The binder covers a mostly helical surface of a ferredoxin from the Terrabacteria group, where hydrophobic side chains lie among charged and polar ones beside a short loop. The binder itself is a 73-residue helical miniprotein.

Target sequence: MEEMESLIPEGNPMQSCIDICVKCSQICQECLNLCLQESDVKERMNCIKSLQDCSEICSTSACFMSRSSGNIRELCNVCAIICQNCAAECRAFKDDHCPKCADMCHKCADECEKMINM

Starting binder: GPAFDDDAPESQLLLSAIERIVPRSYGFRRRLARRLREEGEEGLDARMRRNFSSRRLLRFLRRLAREVKREMS

This is the structural model for those sequences.
Amino acid sequence: MEEMESLIPEGNPMQSCIDICVKCSQICQECLNLCLQESDVKERMNCIKSLQDCSEICSTSACFMSRSSGNIRELCNVCAIICQNCAAECRAFKDDHCPKCADMCHKCADECEKMINM
Amino acid sequence: GPAFDDDAPESQLLLSAIERIVPRSYGFRRRLARRLREEGEEGLDARMRRNFSSRRLLRFLRRLAREVKREMS
Repeated sequence: MEEMESLIPEGNPMQSCIDICVKCSQICQECLNLCLQESDVKERMNCIKSLQDCSEICSTSACFMSRSSGNIRELCNVCAIICQNCAAECRAFKDDHCPKCADMCHKCADECEKMINM
Repeated sequence: GPAFDDDAPESQLLLSAIERIVPRSYGFRRRLARRLREEGEEGLDARMRRNFSSRRLLRFLRRLAREVKREMS
């Protein structure tokens, strides 16, 4: 079976943003779980809340973009804001996972901003 | 491009998803609080009108901003 990227023959025009949102949603959940295991978890609760928010908005955004929603700009605006905050929260920690998650959230916010200007 | 059509079925699904997620989002509420401190209610409203064109969403965000302001006091 050939690998399939999209059911749309010429591809989904929002595919780049969909892909980054799906990945960011996963990475935020992985980072959240790792944060829960840290000895300083009580200092991480704001970051943990932000990771859940970011994961949820990214997966939701990927769903609407996958349906080729004509009104994605409003959702992408919200998604960019939430991802920017999540990146900032993660940058407060110096472990192996939070800085990498911050980079992913930043990339996702950038892709969402591109959708706003399409 | 065309104005946001609040009544289209896909628009209603999208707005409902935003209205479900945004009020409980720590990051979004924190952004509103920061804007309220820095720009006041009128400044935040002007910013929301620049970023969002849906009348339903703007009414929702104004209500949320008032809720956040009460929490700041």

All structures and outcomes here are computed predictions, and no binding has been measured. Every substitution is in the binder, and each trial is built on and compared with the running best.

## Trial 1

Q: Does V22→A improve recognition of the target?

A: Yes, predicted recognition improves, and this becomes the running best. V22, in the binder's first helix, packs against target V78, which alanine only grazes. Binder R24 gains a backbone hydrogen bond to target K49, while binder F28 loses target I82. The smaller side chain may let the helix settle differently.

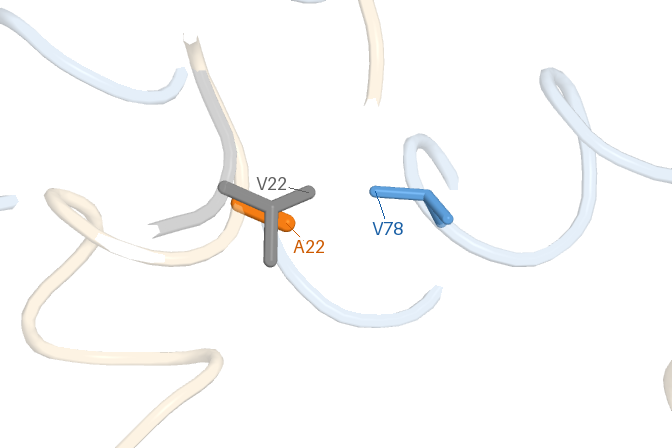
V22→A beside target V78, with the old side chain gray, the new one orange and target residues blue. Here and below, any dashes link polar atoms that lie close in one sampled model; the text follows the consensus of the predictions, so the two can differ.

## Trial 2

Q: Is I21→F affinity-enhancing, affinity-reducing or neutral?

A: Neutral in the prediction, so it is not kept. In the first helix, I21 lies against target E56, I57 and T60. Phenylalanine gives up T60 but reaches D53, V78 and I82. Neighbouring contacts are both gained and lost, suggesting room for a larger hydrophobe without net benefit.

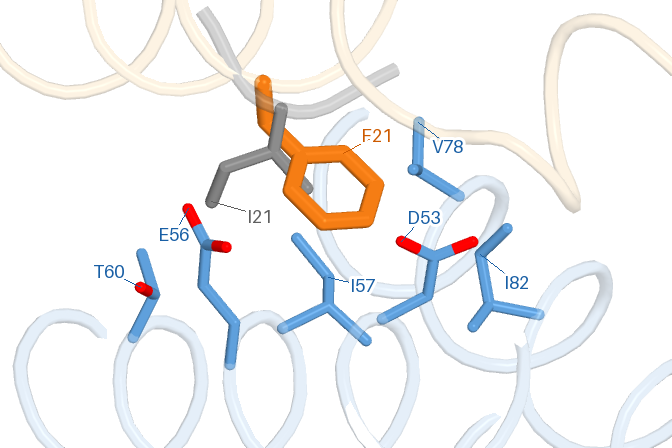
I21→F with target D53, E56, I57, T60, V78 and I82.

## Trial 3

Q: In which direction does L14→R shift affinity?

A: Sharply downward, by prediction. L14, in the first helix, nestles against target F64, I72 and L75. With arginine, the binder cannot be placed reliably. A long, charged side chain probably fits poorly among these hydrophobic residues.

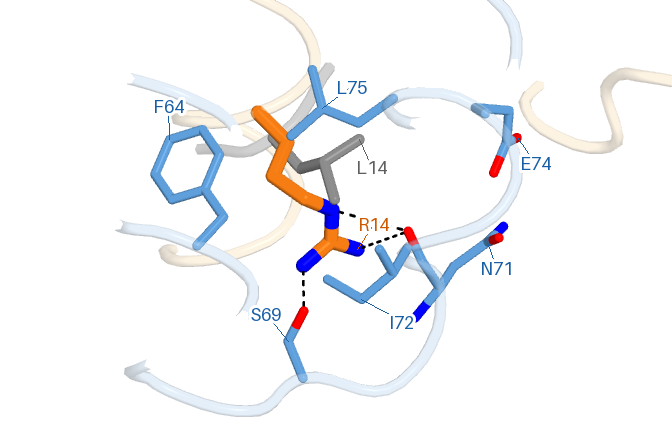
L14→R near target F64, I72 and L75.

## Trial 4

Q: Does L13→E + I21→T reduce binding?

A: Yes, it greatly reduces predicted binding. In the first helix, E13 keeps leucine's contact with target F64 and forms a salt bridge to target R67, but binder E10 loses its hold on both. T21 retains only target I57, letting go of E56 and T60. Either competition between the glutamates or thinner packing could be responsible.

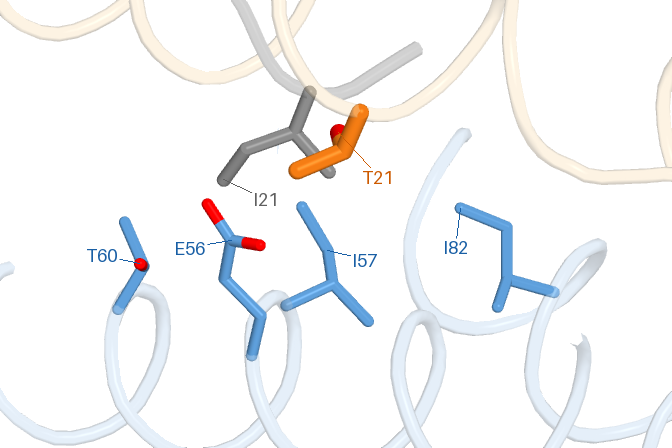
I21→T with target E56, I57, T60 and I82.

## Trial 5

Q: Does I21→K + L57→K damage the interface?

A: Yes, binding likely suffers badly. I21 rests on target E56, I57 and T60, and L57, in the binder's fourth helix, on target E74. The double lysine variant yields no trustworthy arrangement. Nearby acids apparently cannot compensate for losing hydrophobic side chains, though neither substitution is tested alone.

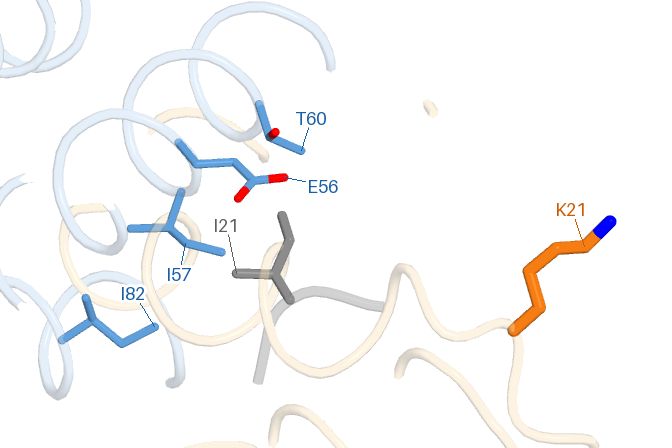
I21→K, laid onto the earlier design's pose, near target E56, I57, T60 and I82.

## Trial 6

Q: Is R24→Y a favourable change for binding?

A: No, it is predicted to be unfavourable. R24, late in the first helix, forms a salt bridge with target E56. Tyrosine preserves the backbone hydrogen bond to target K49 but cannot pair charges, which plausibly explains the decline.

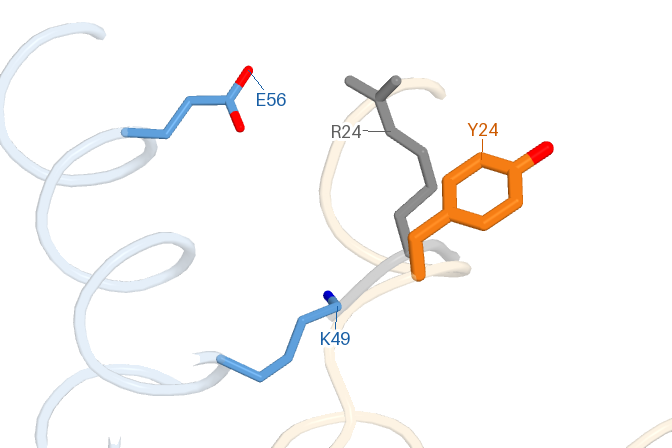
R24→Y with target K49 and E56.

## Trial 7

Q: Does A3→I + L13→K + F28→I improve recognition?

A: No, modelled recognition worsens greatly. Loop residue A3 brushes target N71, whereas I3 has no lasting contact. K13 still touches target F64. In the second helix, I28 keeps target V78 and I81 and adds I82. Binder R24 loses its bond to target K49, and binder S25 its packing on target D53, but these shifts do not clearly explain so large a drop.

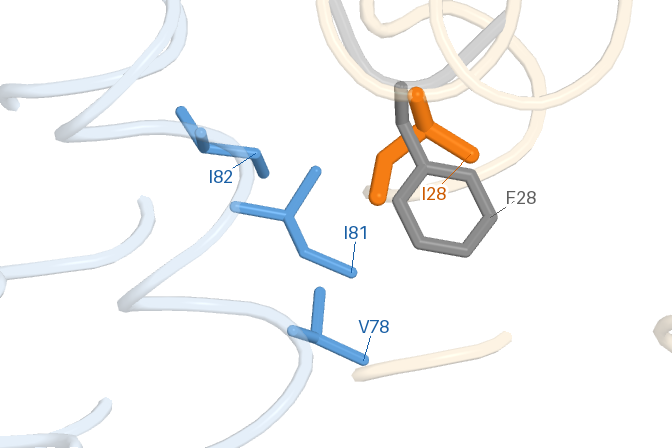
F28→I with target V78, I81 and I82.

## Trial 8

Q: How is R30→G classified for affinity?

A: As neutral in the model, and it is not carried forward. R30, in the second helix, hydrogen-bonds to target N85 and forms a salt bridge with E89. Glycine loses both, so these links seem dispensable, perhaps because water competes for them.

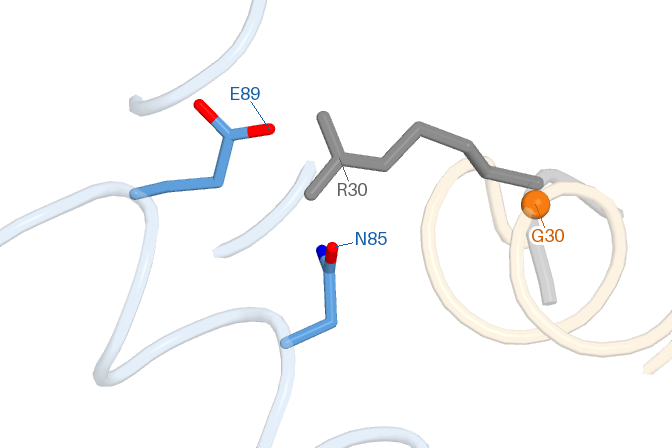
R30→G with target N85 and E89.

## Trial 9

Q: Which way does L14→F + R30→Q move affinity?

A: Downward; affinity likely drops steeply. L14 contacts target F64, I72 and L75, and R30 contacts N85 and E89, but the variant has no dependable placement. Since position 30 tolerates glycine, suspicion falls on F14. Although hydrophobic, its ring may be too bulky here.

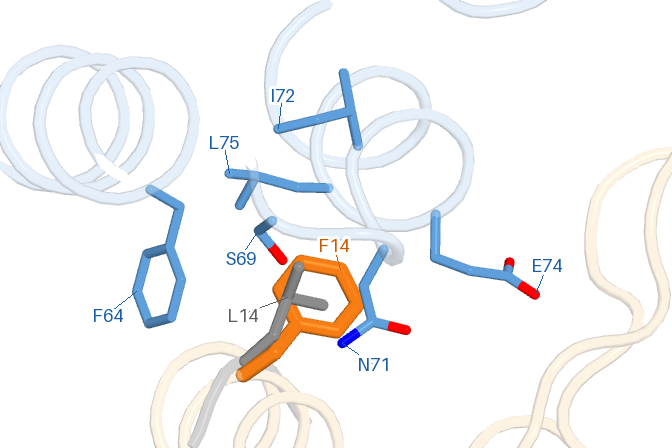
L14→F near target F64, I72 and L75.

## Trial 10

Q: Does R31→F + R47→Y reduce binding?

A: No, it increases predicted binding, and both substitutions enter the running best. In the second helix, F31 keeps arginine's packing on target I81 while dropping a hydrogen bond to Q84. In the third, R47 has no consistent target contact, while Y47 skims N77 and I81. Aromatic rings may cover I81 better than charged groups, but the credit cannot be divided.

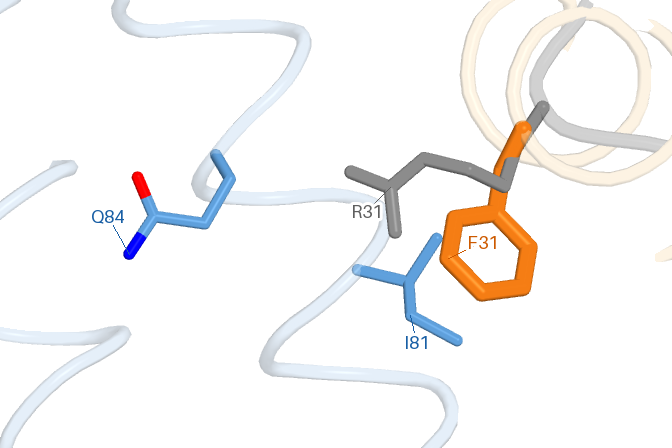
R31→F with target I81 and Q84.

## Trial 11

Q: Does F28→M + F52→M harm the interface?

A: Yes, binding is expected to suffer severely. F28 and loop residue F52 both press on target V78, and neither methionine does. M28 retains target I81, and M52 retains E74 and N77. Flexible chains probably cover V78 less well than rigid rings, and new hydrogen bonds to N77 do not rescue the design.

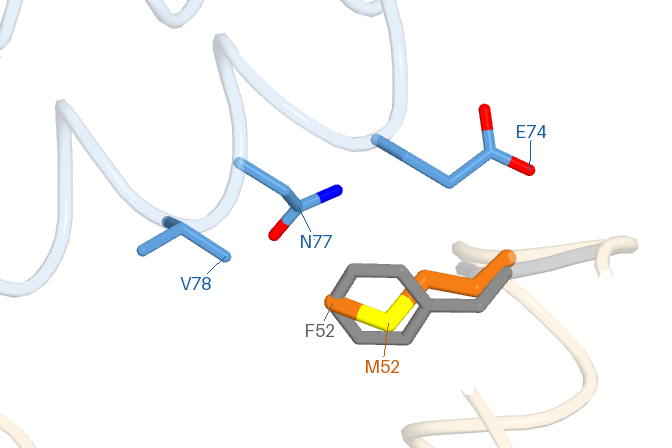
F52→M with target E74, N77 and V78.

## Trial 12

Q: Is I18→V + F28→Y + F31→Y favourable?

A: No, the prediction is unfavourable. I18, in the first helix, spans target E74, L75 and V78, while the shorter valine reaches only L75. Both tyrosines preserve their predecessors' packing, and Y28 adds target I82. Binder F52 also loses target V78, so reduced coverage of that valine is one possible cause.

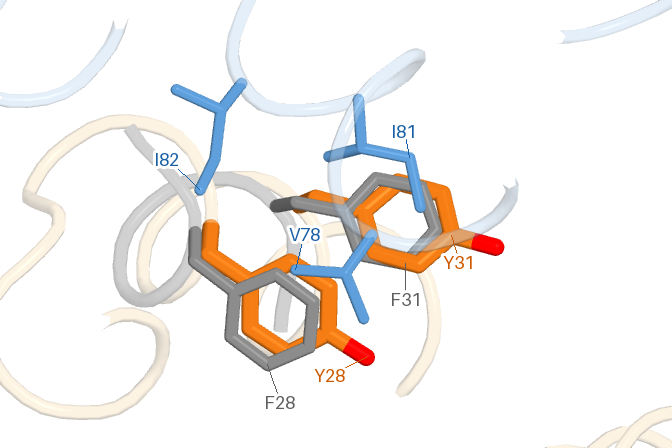
F28→Y and F31→Y with target V78, I81 and I82.

## Trial 13

Q: Does G27→I + F52→Y give better recognition?

A: No, computed recognition worsens. G27, in the second helix, scarcely meets target N85, whereas isoleucine contacts S50, I82 and N85 and bonds to D53 through its backbone. Y52 keeps its packing and adds a hydrogen bond to target N77. However, binder I18 loses target V78 and binder S25 loses target I82, so the added bulk may displace useful contacts.

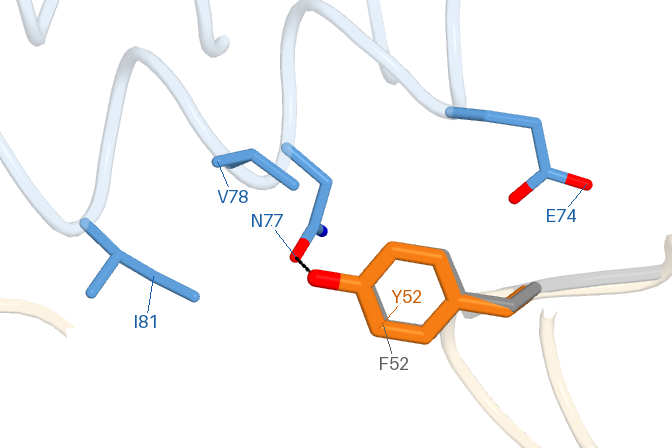
F52→Y with target E74, N77, V78 and I81.

## Trial 14

Q: Is E10→D affinity-enhancing, affinity-reducing or neutral?

A: Neutral, as predicted, so E10 stays. This first-helix glutamate touches target F64, forms a salt bridge with R67 and hydrogen-bonds to S69. Aspartate maintains all of these, suggesting that either acid has enough reach.

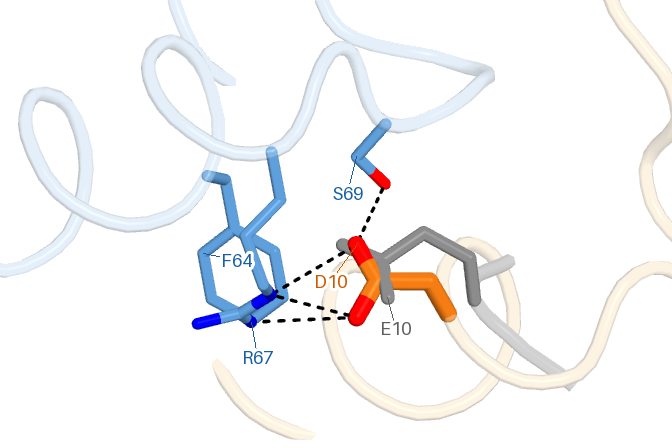
E10→D with target F64, R67 and S69.

## Trial 15

Q: In which direction does A8→S + L13→A + L14→A shift affinity?

A: Upward; affinity likely rises, and all three join the running best. Loop position 8 makes no persistent target contact before or after. Both alanines still touch target F64, though position 14 gives up L75. Binder S11 gains contacts with target G70 and N71, and binder L15 with N71, while binder F4 releases N71 and E74. Smaller side chains may let the first helix sit closer to the target's loop, although no substitution is isolated.

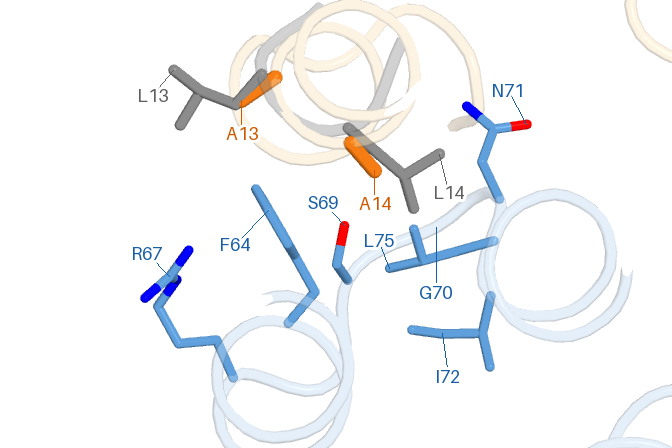
L14→A and L13→A near target F64, G70, N71 and L75.

## Trial 16

Q: Does A13→H + R20→Q weaken binding?

A: Yes, modelled binding falls greatly. A13 sits against target F64, and R20, further along the first helix, just reaches target E56. Neither replacement holds a target contact. Histidine may disturb the close fit at F64, but the lost positive charge could also matter.

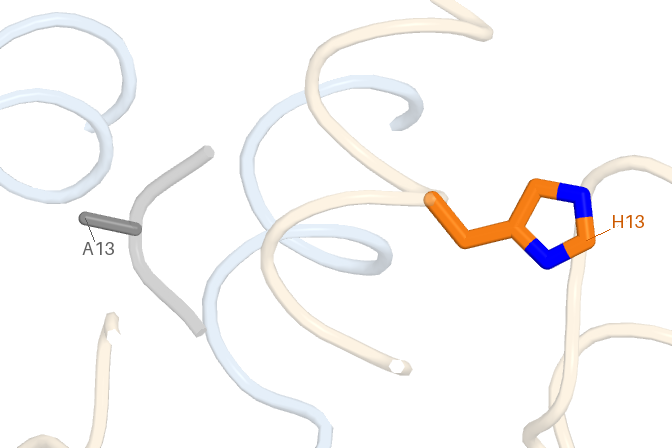
A13→H, with the old binder laid onto the new pose and no target residue close enough to draw.

## Trial 17

Q: Does E10→Q + Y26→A + F28→Y damage the interface?

A: Yes, binding likely suffers. Uncharged Q10 stays with target S69 but loses F64 and the R67 salt bridge. Y26, in the second helix, packs against and hydrogen-bonds to target N46 and makes a backbone bond to D53; alanine merely grazes D53. Y28 preserves phenylalanine's contacts, making the other two substitutions likelier causes.

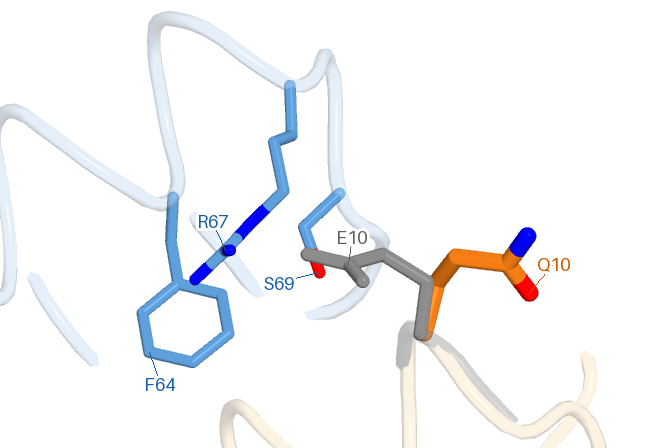
E10→Q with target F64, R67 and S69.

## Trial 18

Q: Is E10→D + S54→A a favourable change?

A: It is predicted to be neither favourable nor harmful, and is not kept. D10 again preserves the salt bridge to target R67. Loop residue S54 bonds to target E74 through its backbone, which alanine also does while adding some packing. The serine hydroxyl therefore seems unnecessary.

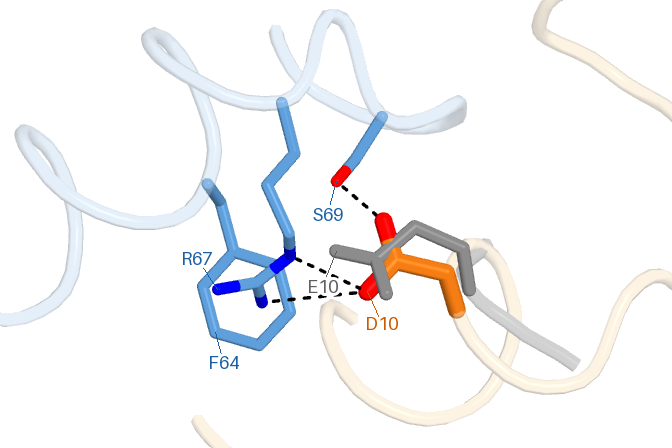
E10→D with target F64, R67 and S69.

## Trial 19

Q: Does F28→W improve recognition?

A: No, predicted recognition becomes far worse. F28 lies across target V78, I81 and I82, and tryptophan loses I82. Its larger ring system probably fits this patch poorly.

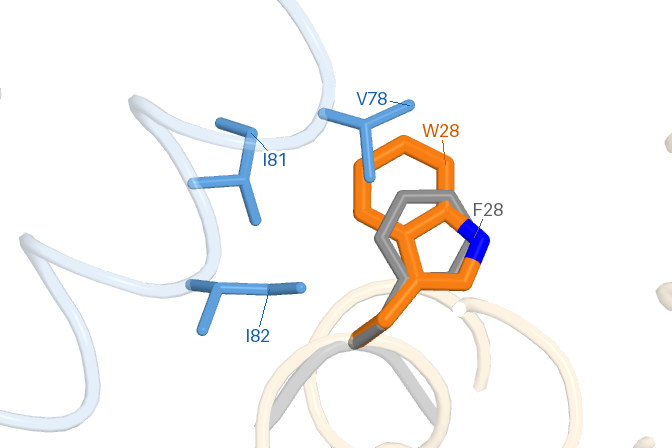
F28→W with target V78, I81 and I82.

## The best design and what the target wants

The overall best comes from trial 15 and carries A8→S + L13→A + L14→A + V22→A + R31→F + R47→Y. Its interface is modelled confidently, and it is predicted to bind far better than the starting design.

Final binder: GPAFDDDSPESQAALSAIERIAPRSYGFRRFLARRLREEGEEGLDAYMRRNFSSRRLLRFLRRLAREVKREMS

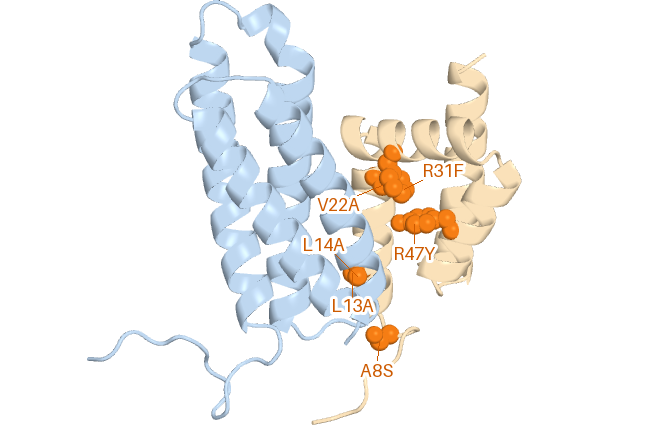
The final complex, with the target pale blue, the binder pale orange and side chains that differ from the start as orange spheres.

The predictions favor close hydrophobic packing on target V78, I81 and I82, supplied by I18 and phenylalanines at binder positions 28, 31 and 52, with a small residue at 22. Position 21 suits isoleucine or phenylalanine against target I57. Beside target F64, the preferred design has alanines at 13 and 14.

Among polar contacts, they favor an acid at binder position 10 for target R67 and arginine over tyrosine at 24, although the R24 salt bridge is not evident in the final model. Binder Y26 meets target N46, and the backbone of binder positions 50 to 54 holds target R73, E74 and N77. The side chains at 30 and 54 appear dispensable.

The predictions argue against arginine or bulk at 14, tryptophan at 28, and combinations that put polar residues at 21 or uncover target V78.